# Antibody variants against a phage-associated antirepressor

The target is a phage-associated antirepressor from bacteria, possibly a single domain of it. The site comprises a helix near its C-terminus, the tail that follows, and a few nearby residues from earlier in the chain.

Target sequence: MINEIKVGKNNLLVREVAKLASRYGVIIGEKRLWNILREWGLIFKNSTEPKQCGVDRGYFIVIEGFAQNGQYRFPFYTTRVTPKGQEYIINRIRLMDSEEFIIED

Starting antibody Fv: VH: QVQLVQSGAEVKKPGSSVKVSCKASGYNFIKYDISWVRQAPGQGLEWMGRIDPESGGTNYAQKFQGRVTITADKSTSTAYMELSSLRSEDTAVYYCARTNELLSGQLVLRYWGQGTTVTVSS VL: QSVLTQPPSASGTPGQRVTISCSGSSSNIGVKGANWYQQLPGTAPKLLIYDSDIPYRGVPDRFSGSKSGTSASLAISGLQSEDEADYYCAATDSKTGELVFGGGIKLTVL

Predicted structure:
């Protein structure tokens, strides 16, 4: 039997990708997913910033936001996972071992 | 560790049948399809078909339709491939492989058994 | 005759780059892309590249894949003697759900 599985259409937070993964038989928490992305060399260690290779491959985009402290505005950055990135991440995890990812963090 | 262990070599006469087993371990057997792929001496790979062990549903390559039967026994985590009306051209190594389906619907064969040599001769 | 077409052999010398081609159709490679398998003598094949261009776990970075239209390519840079093997492209037919292989290509490292 052939099963077609499709990812979302929008850029997602890593937390949202972790939730999406459960629809495709992958049980993984956000913390574990961040750590896997760092192990894969796509995100800097101890950070949420994507490495250039992850951006160049089209897996991540970074969205700039602003916070205000008195008269100064300060940028901050949020990493989003593109539809291409979502498919890549979920496929790669599913190719590991589904039993390894049954248990959330 | 995921492992697929196949039954031993077989020597068969033309017109007979062969049934090869593939015992899976190290994972939840019903979560993944099992494919069967053969390779004649000095030749390339031919996909024969696959089974969904949970439902028993099968998909056979058109070339083997009517001659191949793939089954699975959930209680022993074992898949079987039976090929009937054997001819000398069916002499080959027969592999089972655990099939992963990518989100695109693409099939990848990640874990392979060691292969089973079937020789068909008079 | 294999559904996907590959040349029968290729060769190169250590350190060089070799490109291996695979031709399919609009119903297989054209829709879903290709995978690549490496088969060392006397062993079962192993997954090398999936989704046309993604190296599988443990595959050295010198292996890369690409897709253009209904064709796929495997490139090996920095060729090494252990790369001597048979290489198969594979694809899933979007209409039948069948997995189809190329005829294989024997890579010799001189």
């Amino acid at each position: 039997m052939i099963n077609e599985i499709k990812v979302g259409k929008n850029n997602l937070l890593v937390r949202e990708v972790a939730k999406l993964a459960s629809r495709y038989g992958v049980i993984i928490g956000e913390k574990r997913l961040w750590n896997i992305l760092r192990e894969w060399g796509l995100i800097f260690k101890n950070s949420t910033e994507p490495k250039q290779c992850g951006v160049d491959r089209g897996y991540f985009i970074v969205i700039e936001g602003f916070a205000q402290n008195g008269q100064y505005r300060f940028p901050f950055y949020t990493t989003r996972v593109t539809p291409k990135g979502q498919e890549y991440i979920i496929n790669r995890i599913r190719l590991m071992d589904s039993e390894e990812f049954i248990i959330e963090d | 560790q995921v492992q697929l262990v196949q039954s031993g070599a077989e020597v068969k006469k033309p017109g007979s049948s062969v049934k090869v087993s593939c015992k899976a371990s190290g994972y939840n057997f019903i979560k993944y399809d099992i494919s069967w792929v053969r390779q004649a001496p000095g030749q390339g790979l031919e996909w024969m078909g696959r089974i969904d062990p949970e439902s028993g549903g099968t998909n056979y390559a058109q070339k083997f339709q009517g001659r191949v039967t793939i089954t699975a026994d959930k209680s022993t985590s074992t898949a079987y491939m039976e090929l009937s009306s054997l001819r000398s051209e069916d002499t080959a190594v027969y592999y089972c492989a655990r099939t992963n389906e990518l989100l695109s619907g693409q099939l990848v064969l990640r874990y392979w058994g060691q292969g089973t040599t079937v020789t068909v001769s008079s | 005759q294999s559904v996907l077409t590959q040349p029968p052999s290729a060769s190169g010398t250590p350190g060089q780059r070799v490109t291996i081609s695979c031709s399919g159709s609009s119903s297989n490679i054209g829709v879903k892309g290709a995978n690549w398998y490496q088969q060392l003598p006397g062993t079962a094949p192993k997954l090398l590249i999936y989704d046309s261009d993604i190296p599988y776990r443990g595959v050295p970075d010198r292996f890369s894949g690409s897709k253009s239209g209904t064709s796929a390519s495997l490139a090996i840079s920095g060729l090494q003697s252990e790369d001597e093997a048979d290489y198969y492209c594979a694809a899933t037919d979007s209409k039948t759900g069948e997995l189809v292989f190329g005829g294989g290509i024997k890579l010799t490292v001189l």

Binder residues are marked HC (heavy chain) or LC (light chain); unmarked residues belong to the target. Numbering runs sequentially along each chain. All structures and binding changes here are computed predictions, not experimental observations. Each variant is compared with its parent, the best design so far.

## 1. HC E54K

HC Glu54, in CDR-H2, has no steady contact with the target. What does reversing its charge do?

Prediction: The variant ranks better and becomes the parent. HC Lys54 forms a salt bridge with Asp105, and HC Lys31 gains a hydrogen bond to the Ile103 backbone, although HC Leu103 loses its backbone bond to Ile5. A positive charge probably suits the acidic tail.

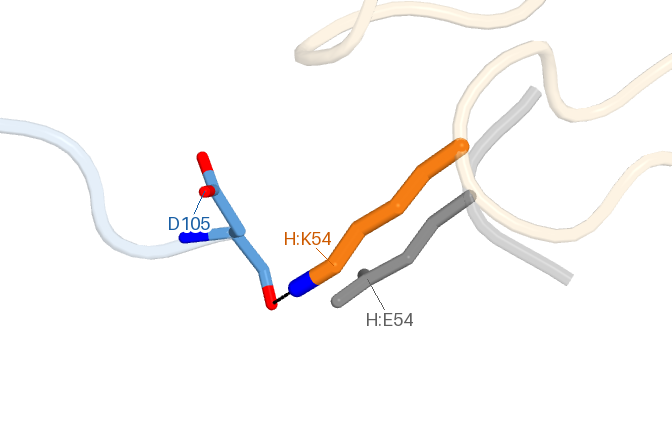
HC E54K beside Asp105, with the old side chain gray, the new one orange and the target blue. In every panel, a dashed line is a polar contact in that particular model; the text goes by what most predictions agree on, which may be fewer bonds.

## 2. LC Y50Q

The framework residue LC Tyr50 rests against Leu95. How does glutamine fare here?

Prediction: It brings a large predicted loss, and the complex cannot be placed reliably. A flexible, polar side chain is probably a poor substitute for a broad ring against leucine.

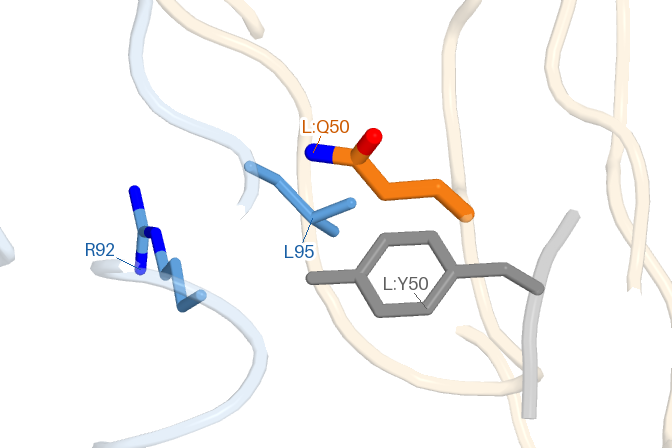
LC Y50Q with target Arg92 and Leu95.

## 3. HC R98F

HC Arg98, at the base of CDR-H3, forms a salt bridge with Asp97. What if it becomes phenylalanine?

Prediction: This is a far poorer predicted binder, with no dependable pose. Phenylalanine cannot pair with a carboxylate, so losing the salt bridge is the likely cost.

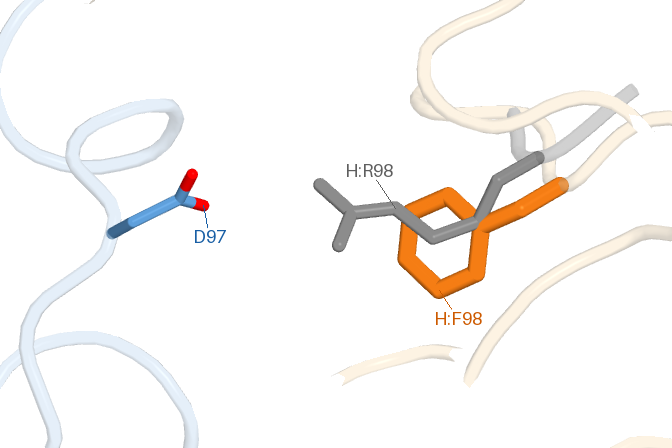
HC R98F with target Asp97.

## 4. HC L103P

HC Leu103, in CDR-H3, nestles among Tyr24, Glu87, Ile90 and Asn91, and its backbone hydrogen-bonds to Asn91. What happens with proline?

Prediction: The variant ranks far worse, and its placement is uncertain. Proline has less reach, restricts the backbone and lacks an amide hydrogen, any of which could spoil the fit.

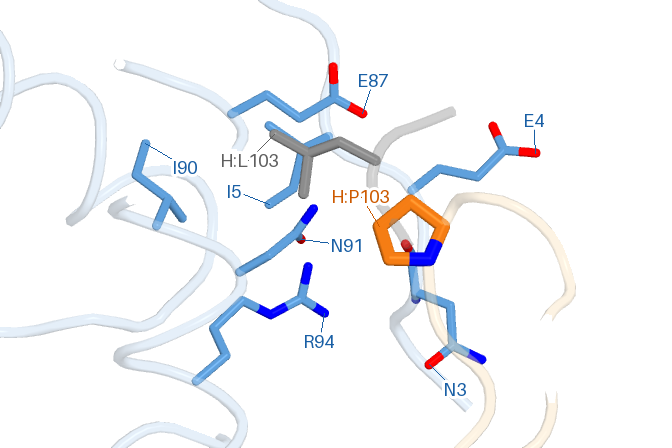
HC L103P with target residues including Ile5, Glu87, Ile90 and Asn91.

## 5. HC L103E

What if the same leucine, in its pocket beside Tyr24, Glu87 and Ile90, becomes glutamate?

Prediction: The predicted loss is large, and no convincing complex emerges. Burying a negative charge in a partly hydrophobic pocket, next to Glu87, is probably unfavorable.

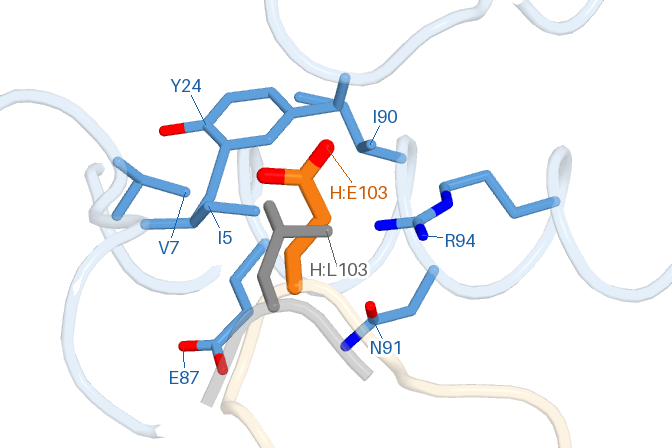
HC L103E laid onto the parent's pose, with target residues including Tyr24, Glu87 and Ile90.

## 6. HC N28W and HC I30T

In CDR-H1, HC Asn28 makes no lasting contact and HC Ile30 only grazes Asp105. What do tryptophan and threonine do in their places?

Prediction: Together they give a predicted gain, and both are carried forward. HC Trp28 lies against Glu99 and Glu104, while HC Thr30 has no steady partner. The indole plausibly adds contact surface along the tail, but neither mutation is tested alone, so the credit cannot be divided.

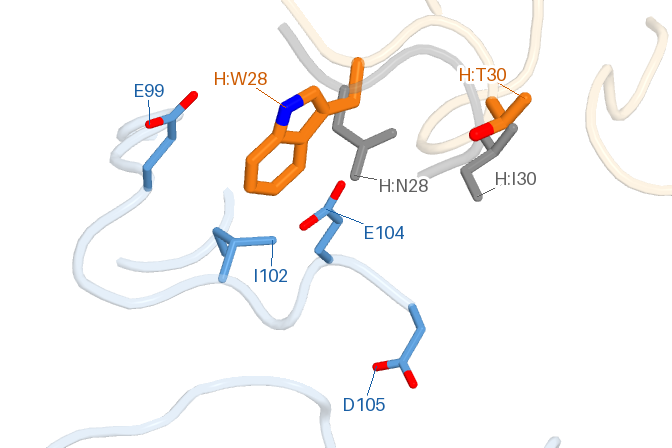
HC N28W and I30T with target Glu99, Ile102, Glu104 and Asp105.

## 7. HC R110Y

HC Arg110, in CDR-H3, touches Leu95, hydrogen-bonds to its backbone and forms a salt bridge with Asp97. How does tyrosine compare?

Prediction: It ranks worse. HC Tyr110 keeps only the packing against Leu95. Elsewhere, HC Tyr32 meets Ile102, HC Lys54 leans on Asp105 and HC Asn100 bonds to the Arg94 backbone. These additions apparently do not offset the lost polar contacts or the bulk of the ring.

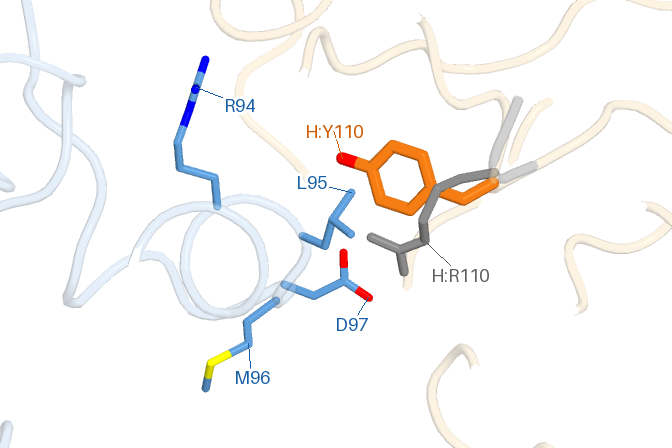
HC R110Y with target Arg94, Leu95, Met96 and Asp97.

## 8. HC L102V and HC R110G

HC Leu102 sits against Asn91, while HC Arg110 engages Leu95 and Asp97. What follows from shortening them to valine and glycine?

Prediction: The result is a much poorer predicted binder with no clear docking position. Trimming two CDR-H3 side chains may remove too much contact, though their separate effects are unknown.

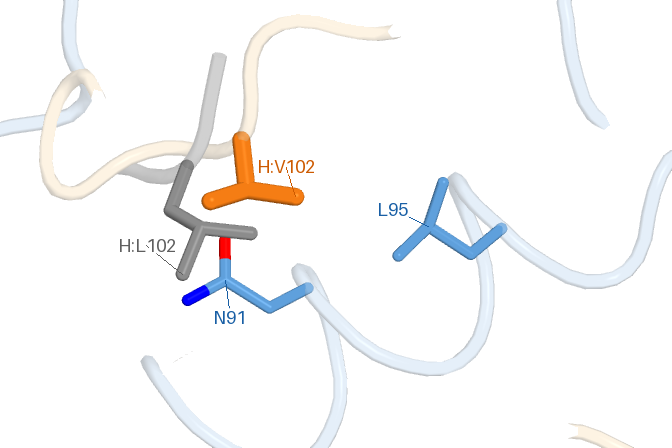
HC L102V with target Asn91 and Leu95.

## 9. HC Y111K

HC Tyr111, at the end of CDR-H3, hydrogen-bonds to Asp97. What does lysine change?

Prediction: The ranking is about level, and the parent stays. HC Lys111 forms a salt bridge with Asp97, and HC Asn100 gains a hydrogen bond to the Arg94 backbone. With two binder arginines already near Asp97, another positive charge may add little.

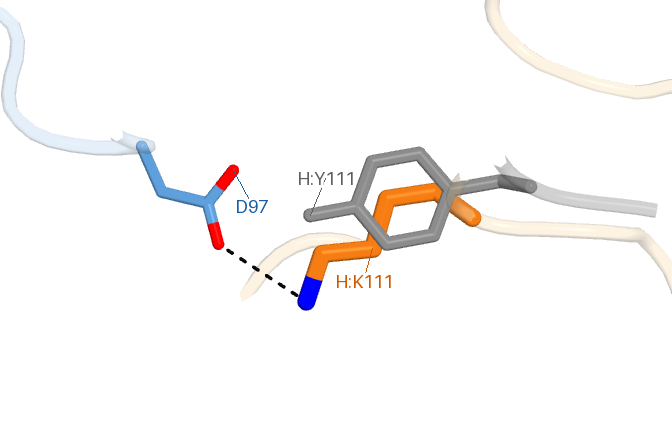
HC Y111K with target Asp97.

## 10. LC Y50V

The ring of LC Tyr50 lies against Leu95. What if hydrophobic valine takes its place?

Prediction: This ranks far worse and yields no trustworthy pose. Alongside the glutamine result, it suggests that the position needs the reach and flat face of a ring, beyond hydrophobicity alone.

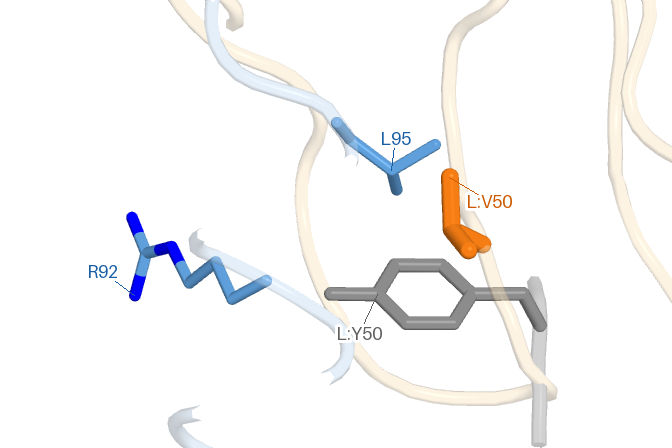
LC Y50V with target Arg92 and Leu95.

## 11. HC L103I and HC R110G

In this parent, HC Leu103 contacts Tyr24, Glu87, Ile90, Asn91 and Arg94, and HC Arg110 holds Leu95 and Asp97. How do isoleucine and glycine fare together?

Prediction: Predicted binding is essentially unchanged, and neither mutation is kept. HC Ile103 touches Val7, Tyr24, Glu87 and Ile90 and retains the backbone bond to Asn91, while HC Gly110 makes no steady contact. HC Val2, HC Trp28 and HC Lys31 gain contacts along the tail, but hydrogen bonds from HC Ser104 to Glu87 and HC Tyr111 to Asp97 disappear. The pocket seems to accept a similar aliphatic residue, although the two mutations may offset each other.

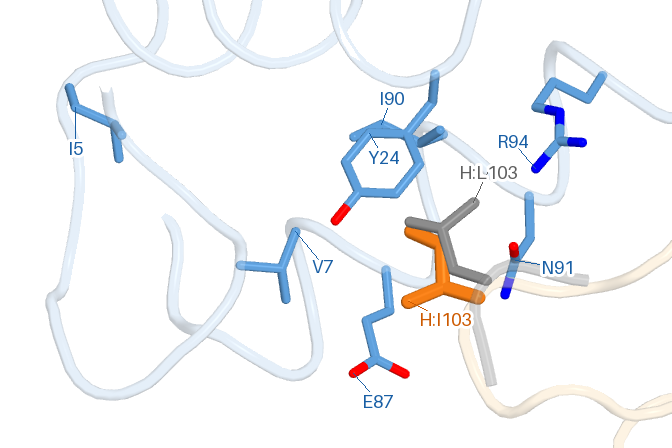
HC L103I with target residues including Val7, Tyr24, Ile90 and Asn91.

## 12. HC R110G and LC I54M

HC Arg110 contacts Leu95 and Asp97, and LC Ile54, in CDR-L2, leans on Tyr88. What happens with glycine and methionine, respectively?

Prediction: The pair produces a predicted loss. LC Met54 still meets Tyr88, and LC Asp51 no longer sits near the like-charged Glu87, but HC Gly110 replaces none of the arginine's contacts. That gap may matter, yet the previous variant holds level with the same glycine, so methionine may contribute too.

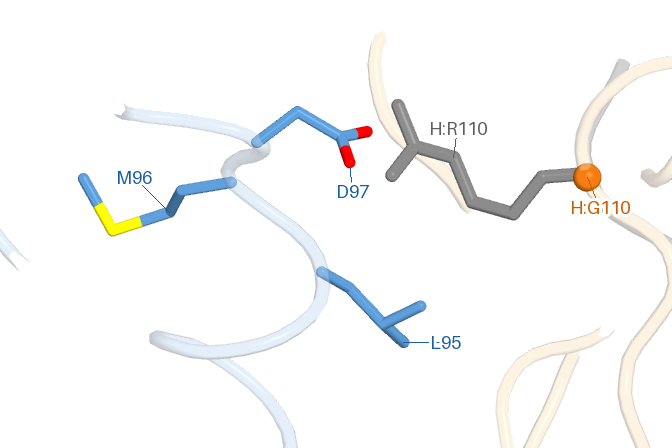
HC R110G with target Leu95, Met96 and Asp97.

## 13. HC L103Y and LC Y50F

HC Leu103 occupies the pocket by Tyr24 and Ile90, and LC Tyr50 covers Leu95. What if the first becomes tyrosine and the second phenylalanine?

Prediction: The variant ranks far worse, with its binding geometry unresolved. Tyrosine may crowd the pocket, or the LC Tyr50 hydroxyl may matter; this pairing cannot distinguish the two.

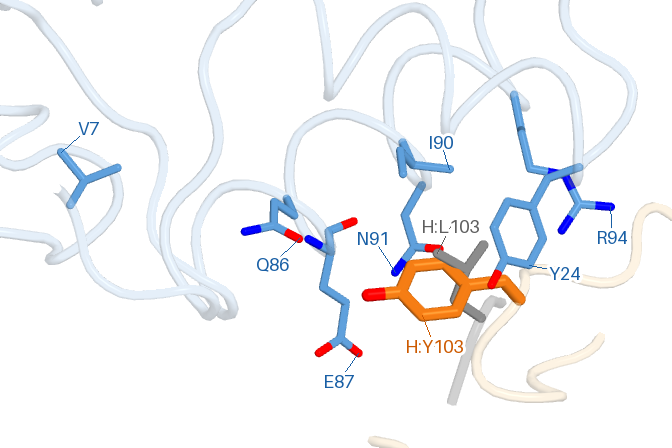
HC L103Y with target residues including Val7, Tyr24, Glu87 and Ile90.

## 14. HC R110P

HC Arg110 touches Leu95, bonds to its backbone and pairs with Asp97. What does proline do here?

Prediction: It makes a better predicted binder, which becomes the parent. HC Pro110 keeps only the Leu95 packing, but LC Tyr56 now reaches Leu95, LC Arg57 bonds to that residue's backbone, and HC Val2 meets Asp97. Glu87 loses both its hydrogen bond with HC Ser104 and its like-charged neighbor LC Asp51. A compact, rigid ring may steady CDR-H3 and let the light chain close in.

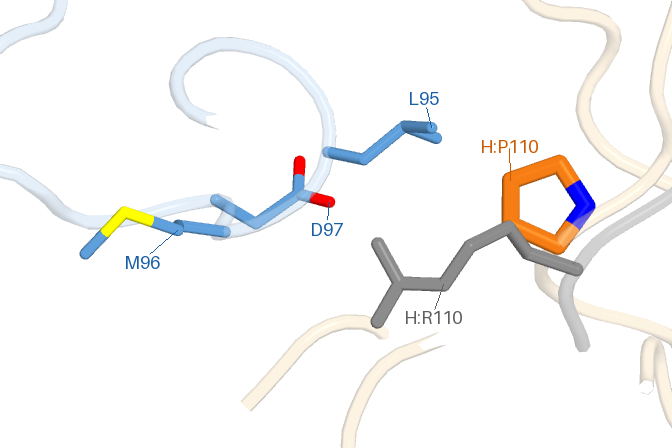
HC R110P with target Leu95, Met96 and Asp97.

## 15. HC R98E

HC Arg98 still forms its salt bridge with Asp97. What is the effect of glutamate?

Prediction: A large predicted loss follows, without a reliable pose. Glutamate would put repulsion where there was attraction. Together with the phenylalanine result, this points to a need for positive charge here.

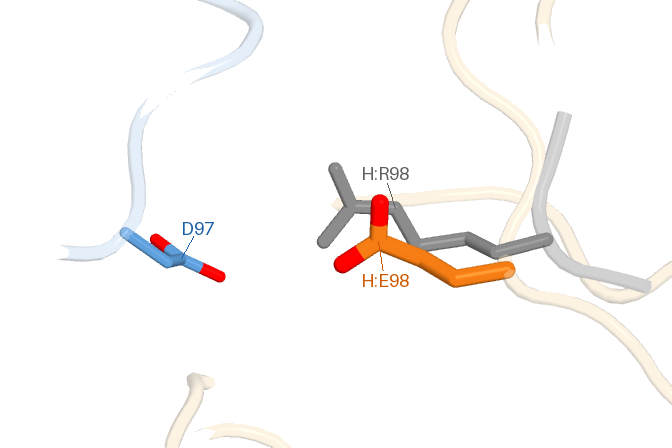
HC R98E with target Asp97.

## 16. HC L103P and LC I54S

HC Leu103 now touches Val7, Tyr24, Glu87, Ile90 and Asn91, while LC Ile54 contacts Tyr88. How do proline and serine compare?

Prediction: They rank far worse, leaving the complex poorly defined. Proline alone is already costly in an earlier parent and could explain this result, so little can be inferred about serine.

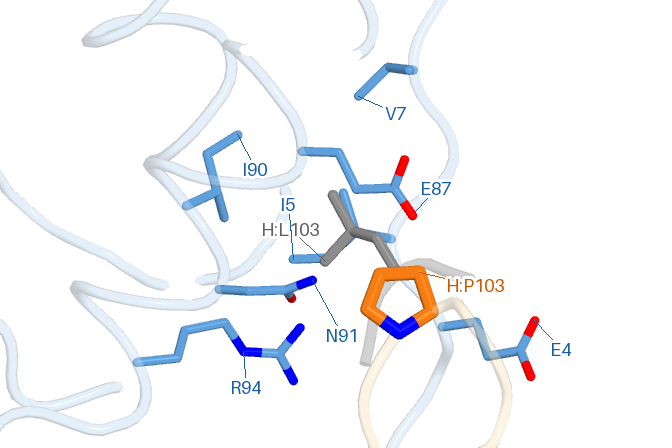
HC L103P with target residues including Val7, Glu87, Ile90 and Asn91.

## 17. LC Y56R and LC R57K

In CDR-L2, LC Tyr56 rests on Leu95 and LC Arg57 hydrogen-bonds to the backbones of Leu95 and Met96. What if they become arginine and lysine?

Prediction: This is a far poorer predicted binder. Neither new residue keeps steady contact with the target. Lost aromatic packing and lost guanidinium hydrogen bonds are both plausible causes, and their shares cannot be separated.

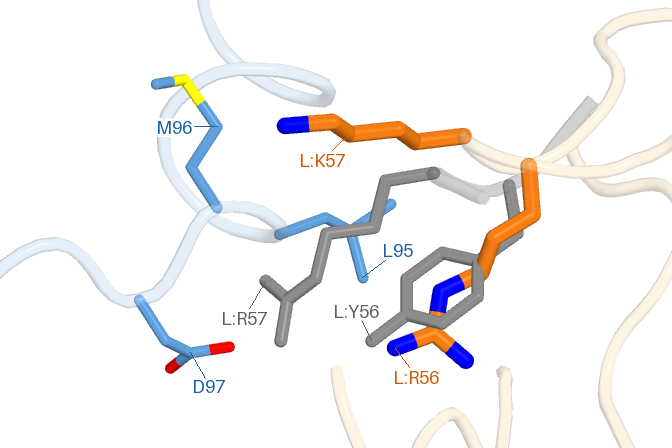
LC Y56R and R57K with target Leu95, Met96 and Asp97.

## 18. HC K31F

HC Lys31, in CDR-H1, lies along Ile102 and hydrogen-bonds to the Ile103 backbone. How does phenylalanine fare?

Prediction: The predicted loss is large, and the binder's position is uncertain. Phenylalanine could touch isoleucine, but its side chain cannot donate a hydrogen bond or complement the acidic tail, which may explain the drop.

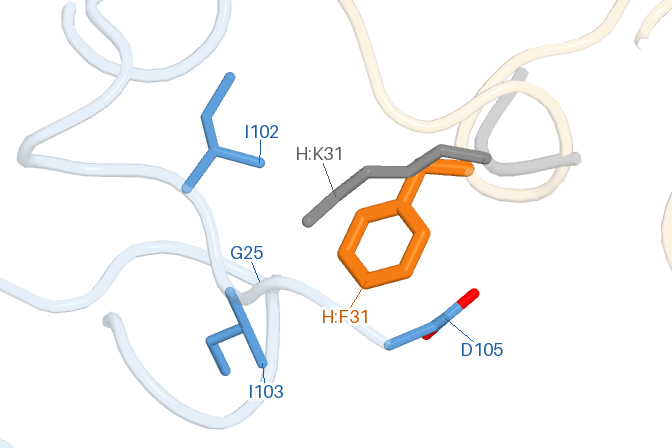
HC K31F with target Gly25, Ile102, Ile103 and Asp105.

## What does this target want from a binder?

The best design overall is variant 14, carrying HC N28W, I30T, E54K and R110P with an unchanged light chain. It ranks far better than the start, and its interface is predicted with confidence.

Final sequence: VH: QVQLVQSGAEVKKPGSSVKVSCKASGYWFTKYDISWVRQAPGQGLEWMGRIDPKSGGTNYAQKFQGRVTITADKSTSTAYMELSSLRSEDTAVYYCARTNELLSGQLVLPYWGQGTTVTVSS VL: QSVLTQPPSASGTPGQRVTISCSGSSSNIGVKGANWYQQLPGTAPKLLIYDSDIPYRGVPDRFSGSKSGTSASLAISGLQSEDEADYYCAATDSKTGELVFGGGIKLTVL

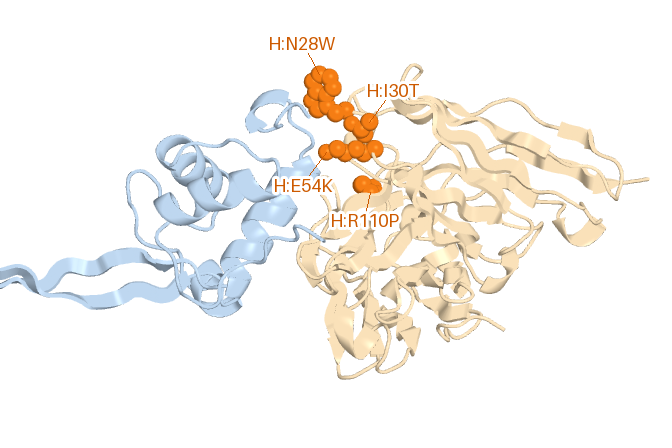
The whole final complex, with the target pale blue, the binder pale orange and side chains that differ from the start as orange spheres.

Along the helix, the predictions favor well-fitted hydrophobic contacts. HC position 103 suits leucine, or perhaps isoleucine, in the pocket by Tyr24 and Ile90, while HC Leu102 and LC Ile54 cover Asn91 and Tyr88. Leu95 is best surrounded by LC Tyr50, LC Tyr56 and a compact HC Pro110, with LC Arg57 bonding to the target backbone.

Along the acidic tail, they favor positive residues: HC Arg98 for Asp97, HC Lys31 for the Ile103 backbone, and HC Lys54, although its salt bridge is absent from the final model. HC Trp28 with HC Thr30 is also favored.

They argue against proline or glutamate at HC 103, smaller nonaromatic residues at LC 50, tyrosine at HC 110, replacing LC Tyr56 and LC Arg57 together, and giving up the positive side chain at HC 31 or HC 98.